Editing a minibinder against 3-deoxy-8-phosphooctulonate synthase

The starting design was a 64-residue minibinder that laid its first helix across a largely nonpolar patch of its target, 3-deoxy-8-phosphooctulonate synthase from Gammaproteobacteria, and paired two short strands with the target's own. All structures and binding outcomes described here were predicted by computer rather than measured.

Target sequence: MKVITDVHDDTPLDEVASVVDVLQTPAFLVRQTGFIQRVASMGKPVNIKKGQWIHPADMAPVVEKCRAVGNEDIWLCDRGTSFGFGQLVNYMPGLTIMKETGCKVVMDATHSVQMLGTLNGSTGGDRYHVPAIERAAVAIGIDGLFHGNTSRPR

Starting design: MLTKKEKERKRAIELMRKARNGELTEKDLEENPEIARAANSGMLSISLDGKIKGPIKEIPEELR

In silico complex, binder last:
């Protein structure tokens, strides 16, 4: 079965790349050129999560950083956009903007319904809208969906 | 000596290798029941702390 994992600055990339099919970069490192290019050079497809504060068009320079080190198997993941305070929003044209890069575009609707700051949503409330957001993203023509499974800590 | 975080990472890497190579044992599936739920859905997401996340499903071209 195919496997994807998140990688970070301190990840032993050679070891991890040898055991997965796709390397995923965290949203908060999207502007870190050295990190992005190091991950892209591992010989695997890269799923790049967009920062919540970044306009979708600004993902095009990130794609070019990956292509500059020879990686053409690039995915762009939309996980929602910061409006300022509180809940994330889904900027739906951003999906089509990112598709113009020629990359596969993936929607992470589960993270897109997170409450930020002190106004945390209930466990069930925000997830109620995930199927509708996913259907809207599919209608736009995205290439994949990230389905968040709830793992309850024990 | 390995920290708790380093032990979790090594376990996660081994689980990734087994899943990718078709080497998961019945015990692995019993300890990680989320894997069976993901197997029919697409790509398995395993974090380096060993947490199993939801799959990434590819959208069939005829639906786009």
């Amino acid at each position: 079965m195919k496997v994807i994992t998140d990688v970070h600055d301190d990840t032993p990339l050679d070891e991890v790349a040898s055991v997965v099919d796709v390397l995923q970069t965290p949203a908060f490192l999207v502007r870190q050129t050295g990190f992005i290019q190091r991950v892209a050079s591992m010989g695997k497809p890269v799923n790049i999560k967009k920062g919540q504060w970044i306009h979708p068009a600004d993902m095009a320079p990130v794609v070019e950083k990956c292509r500059a080190v020879g990686n053409e198997d690039i995915w762009l993941c939309d996980r929602g956009t910061s409006f300022g305070f509180g809940q994330l929003v889904n900027y739906m044209p951003g999906l089509t903007i990112m598709k113009e890069t020629g990359c596969k575009v993936v929607m992470d609707a589960t993270h897109s319904v997170q409450m930020l700051g002190t106004l945390n949503g209930s466990t069930g409330g925000d997830r109620y809208h995930v199927p509708a957001i996913e259907r809207a993203a599919v209608a736009i023509g995205i290439d994949g969906l990230f389905h968040g499974n709830t793992s309850r800590p024990r | 000596m390995l920290t708790k975080k380093e032990k979790e990472r090594k376990r996660a890497i081994e689980l990734m290798r087994k899943a990718r190579n078709g080497e998961l044992t019945e015990k692995d599936l019993e300890e990680n029941p989320e894997i069976a739920r993901a197997a029919n859905s697409g790509m398995l997401s395993i974090s380096l702390d060993g947490k199993i996340k939801g799959p990434i499903k590819e959208i069939p071209e005829e639906l786009r």

The binder's first helix covered target V3, V16, V19 and V20, with salt bridges from binder K5 to target D10 and from binder R20 to target D21. Its first strand ran along target K2 to T5, and its second along target L145 to H147. Each trial edited the running best, initially this design, and was compared with it.

Trial 1 combined A19V and I46Y, which were expected to reduce affinity greatly. In the first helix, V19 touched target M1 and V3 but lost alanine's backbone hydrogen bond to M1. In the first strand, Y46 kept the backbone bonds to target I4 and T5. Either larger side chain may have fitted poorly, but their effects were not separated.

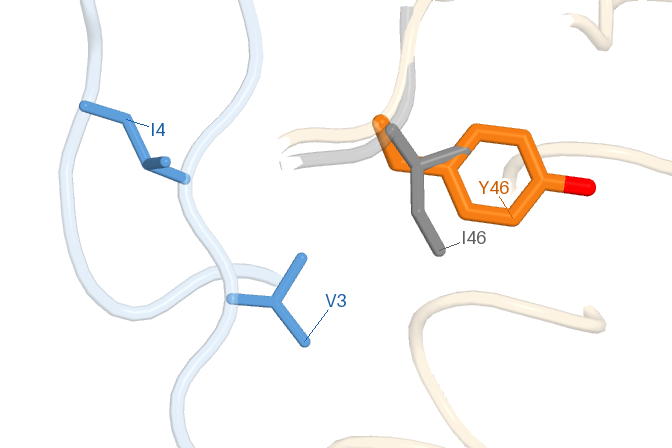
I46Y beside target V3 and I4, with the old side chain in gray, the new one in orange and target residues in blue. Here and below, any dashes link polar atoms that lie close in one sampled model; a bond that most other predictions lack is treated as absent in the text.

Trial 2, I13L, was expected to leave affinity about the same. Leucine lay against target E15, V16 and V19 just as isoleucine had, suggesting that this helical surface accepted either branching pattern. The edit was not kept.

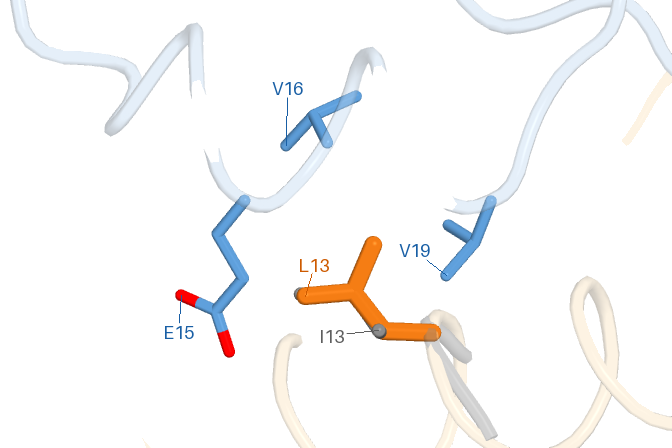
I13L with target E15, V16 and V19.

In trial 3, R17E, E34Q and I46A were expected to reduce affinity sharply. Binder R17 had rested on target V19, binder E34 had only grazed the target, and binder I46 had belonged to the paired first strand. The variant could not be placed reliably on the target, so its contacts offered no explanation.

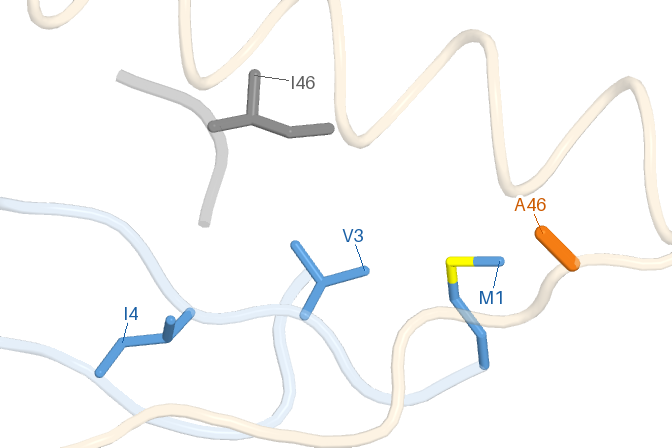
I46A laid onto the earlier design's pose, with target M1, V3 and I4.

Trial 4 paired R20M with L63Q, and little change in affinity was expected. Methionine gave up arginine's salt bridge to target D21 and hydrogen bond to the target S18 backbone, but still lay against V19, V20 and D21. It also removed a positive charge near target K44, possibly offsetting those losses. Binder loop position 63 remained peripheral, and neither edit was retained.

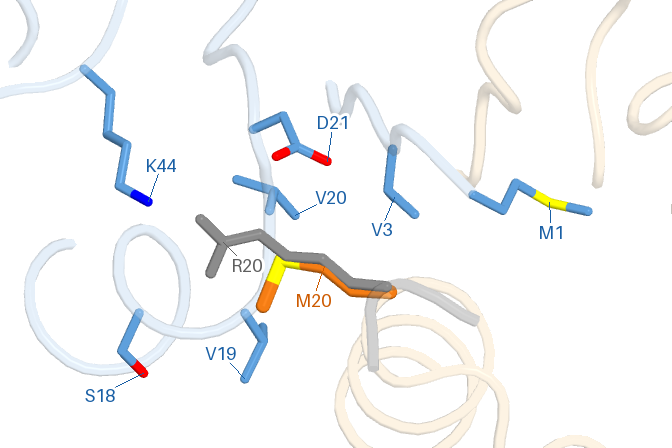
R20M with target S18, V19, V20, D21 and K44.

R20L, alone in trial 5, was expected to reduce affinity. Leucine lost the same polar interactions as methionine and reached only target V19. The comparison suggested that reach mattered more than charge here, since a long, flexible chain could extend to target V20 and D21 where a shorter, branched one did not.

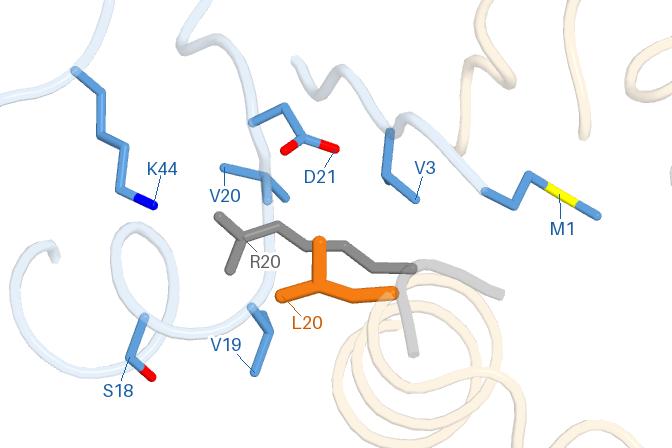
R20L with target S18, V19, V20, D21 and K44.

Trial 6 introduced E34L and L44Y, and a large reduction in affinity was expected. Binder L44 had leaned on target M1 while its backbone bonded to K2 and I4, whereas binder E34 sat at the margin. Tyrosine may have disturbed the strand pairing, but no dependable bound arrangement emerged to confirm this.

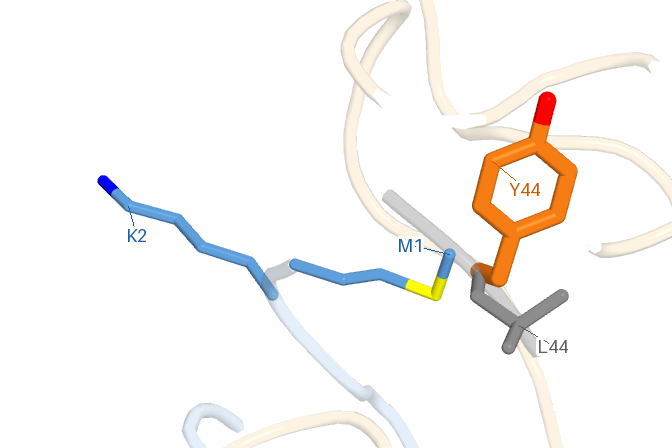
L44Y with target M1 and K2.

With G54E in trial 7, expected affinity hardly moved. Glutamate, in the second strand, made contact with target H147, but the backbone hydrogen bonds from binder positions 54 and 55 to that histidine disappeared. Gain and loss may have balanced, and the starting design remained the running best.

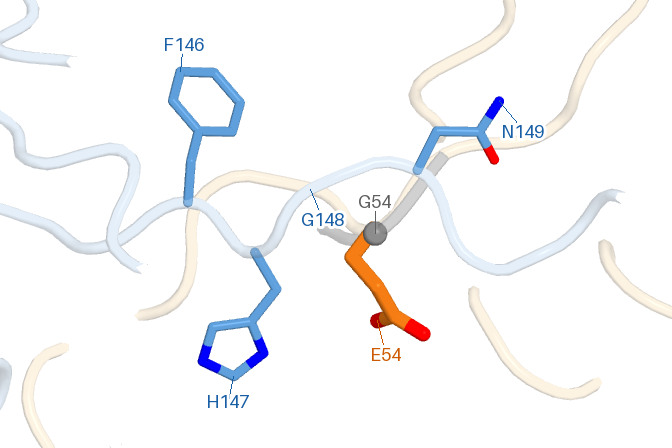
G54E with target F146, H147, G148 and N149.

Trial 8 brought S41A and K57Q, together expected to enhance affinity. In the second strand, Q57 preserved lysine's backbone bond to target L145 and formed a hydrogen bond with H147, which lysine had simply touched. A neutral amide suits histidine because it can donate or accept such a bond. Binder I52 also gained a backbone bond to target N149. Binder loop position 41 had no consistent contact before or after, though an indirect contribution remained possible. Both edits were carried forward.

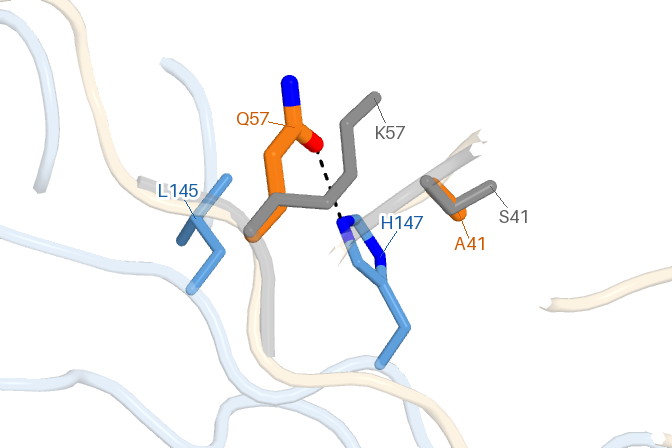
K57Q and S41A with target L145 and H147.

The edits of trial 9, R17I, G54L and L63F, were expected to reduce affinity. Binder I17 still met target V19, and binder F63 only brushed target V138. L54 exchanged glycine's backbone bond to target H147 for contact along H147 to N149, while binder I52 lost its bond to N149. Added bulk may have displaced the second strand, although glutamate had been tolerated there and no edit was isolated.

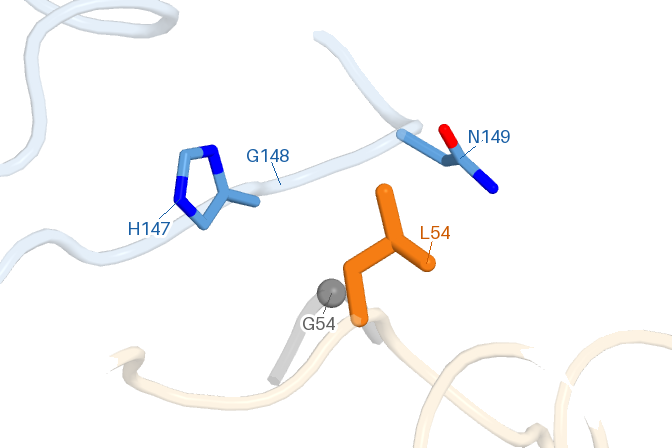
G54L with target H147, G148 and N149.

Trial 10, M16F with I56Y, was expected to reduce affinity substantially. F16 retained methionine's partners, target V3, T5, V19 and V20. Y56 left target I4, kept F146 and spread onto W75, V106, G144 and L145, while binder G54 lost its backbone bond to target H147. Either ring may have crowded the interface despite the broader contact.

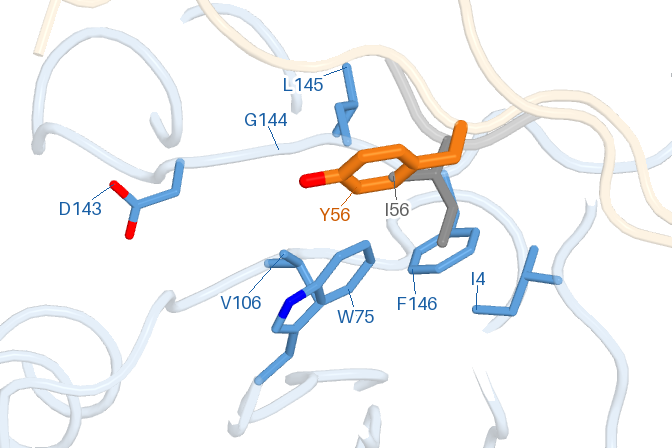
I56Y with target I4, W75, V106, G144, L145 and F146.

In trial 11, P55S was expected to enhance affinity. Serine gave up proline's close packing against target H147 but kept the backbone bond. Binder K53 traded its salt bridge with target D6 for a backbone bond to N149, binder G54 lost its bond to H147, and binder S45 gained contact with target F146. Removing proline's rigid ring probably let the second strand settle more comfortably. This variant became the running best.

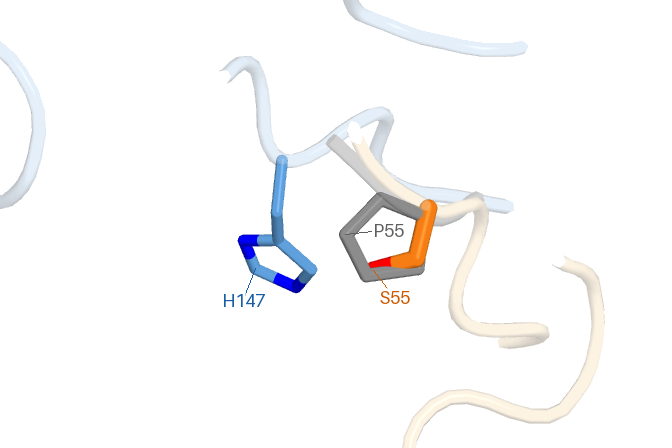
P55S with target H147.

Trial 12 combined I13L, E31D and G42D, and enhanced affinity was expected. L13 reached target V16, which isoleucine had by then ceased to touch. Binder position 31 still had no stable partner, and D42 only skimmed target M1 and K2. Elsewhere, binder R9 gained a salt bridge with target E15, while binder M16 lost target V19 and V20. All three edits were kept, but none could be credited individually, especially as I13L alone had earlier been neutral.

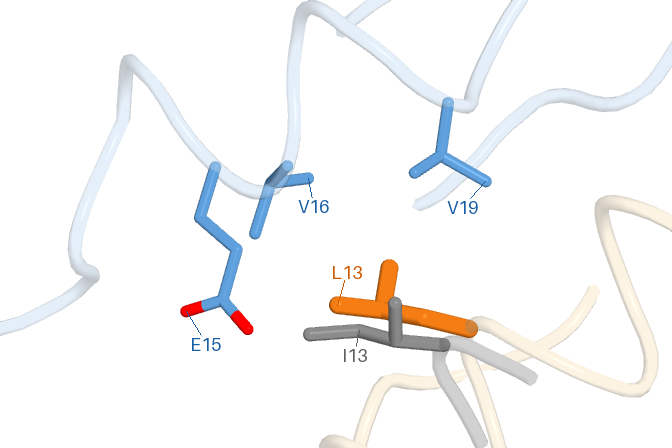
I13L with target E15, V16 and V19.

L13V and A36L, in trial 13, were expected to leave affinity essentially unchanged. The shorter valine held target E15 and V19 but lost V16, suggesting that this contact was dispensable. Position 36, in the binder's third helix, made no lasting contact with either side chain. The running best stood.

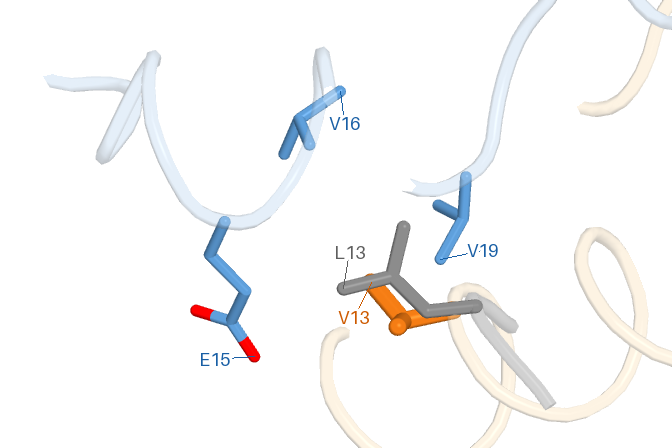
L13V with target E15, V16 and V19.

Trial 14 made the edit K5R, with no appreciable change expected in affinity. Arginine reproduced lysine's salt bridge to target D10, so either positive side chain appeared to serve. Lysine stayed in place.

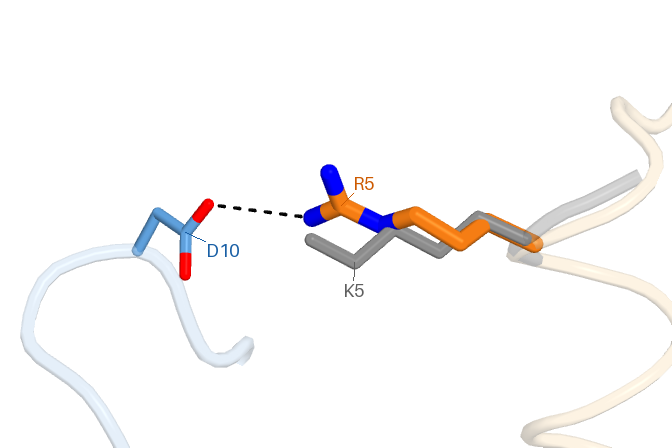
K5R with target D10.

For trial 15, K5F, R20Y and A36P were together expected to reduce affinity. F5 lost the salt bridge to target D10. Y20 lost the one to target D21, although it still covered V19 to D21 and hydrogen-bonded to K44. P36 had no regular target partner, but proline could have distorted the binder's third helix. Lost charge pairing and helix strain were both plausible causes.

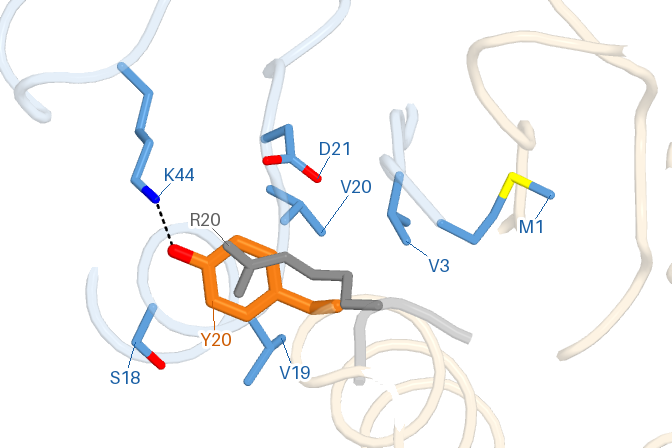
R20Y with target V19, V20, D21 and K44.

Trial 16 joined L13M to L44P, and reduced affinity was expected. M13 kept leucine's contacts with target E15, V16 and V19. P44 still touched target M1 and bonded to I4, but lost the backbone bond to K2. Proline has no amide hydrogen to donate, making interrupted strand pairing the likelier cause. Neither edit was adopted.

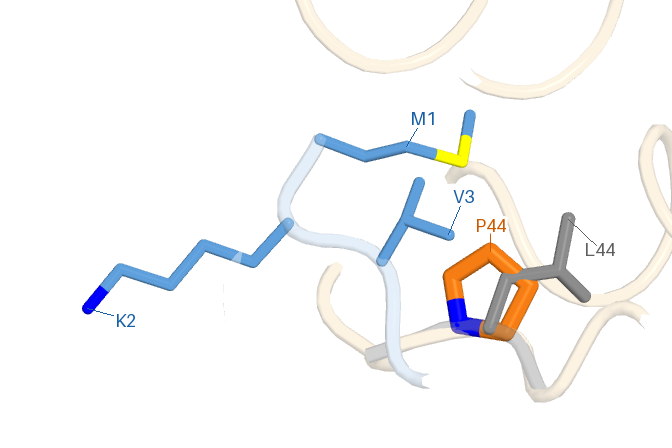
L44P with target M1, K2 and V3.

The best design overall came from trial 12 and carried I13L, E31D, S41A, G42D, P55S and K57Q. Together these edits were expected to enhance affinity greatly over the start, and the interface was predicted with confidence.

Final design: MLTKKEKERKRALELMRKARNGELTEKDLEDNPEIARAANADMLSISLDGKIKGSIQEIPEELR

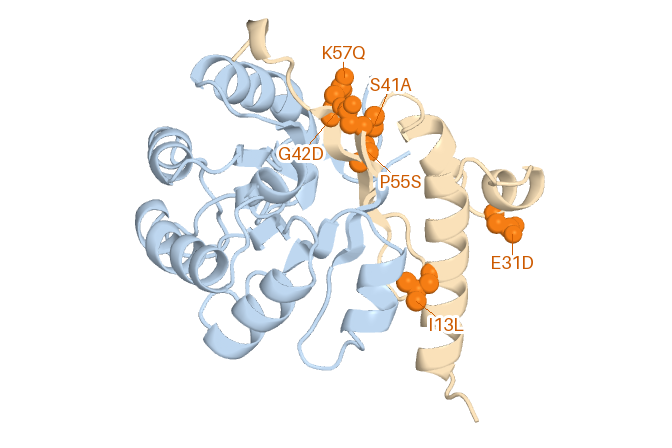
The whole final complex, with the target in pale blue, the binder in pale orange and side chains that differ from the start as orange spheres.

The predictions favored a binder that paired its backbone with both target strands: positions 44 and 46 with target K2 to T5, and positions 53, 55, 57 and 59 with target N149, H147, L145 and D143. Aliphatic side chains suited binder positions 44, 46 and 56, serine was preferred to proline at 55, and glutamine at 57 was favored in company with alanine at 41. Along the first helix, the preferred pattern was a positive residue at 5, basic residues at 9 and 10 facing target E15, a modest aliphatic residue at 13, methionine at 16, alanine at 19 and a long, flexible side chain at 20. The predictions argued against leucine at 20 and, less certainly because other edits accompanied them, against aromatic rings at 16, 44, 46 or 56, alanine at 46 and proline at 44.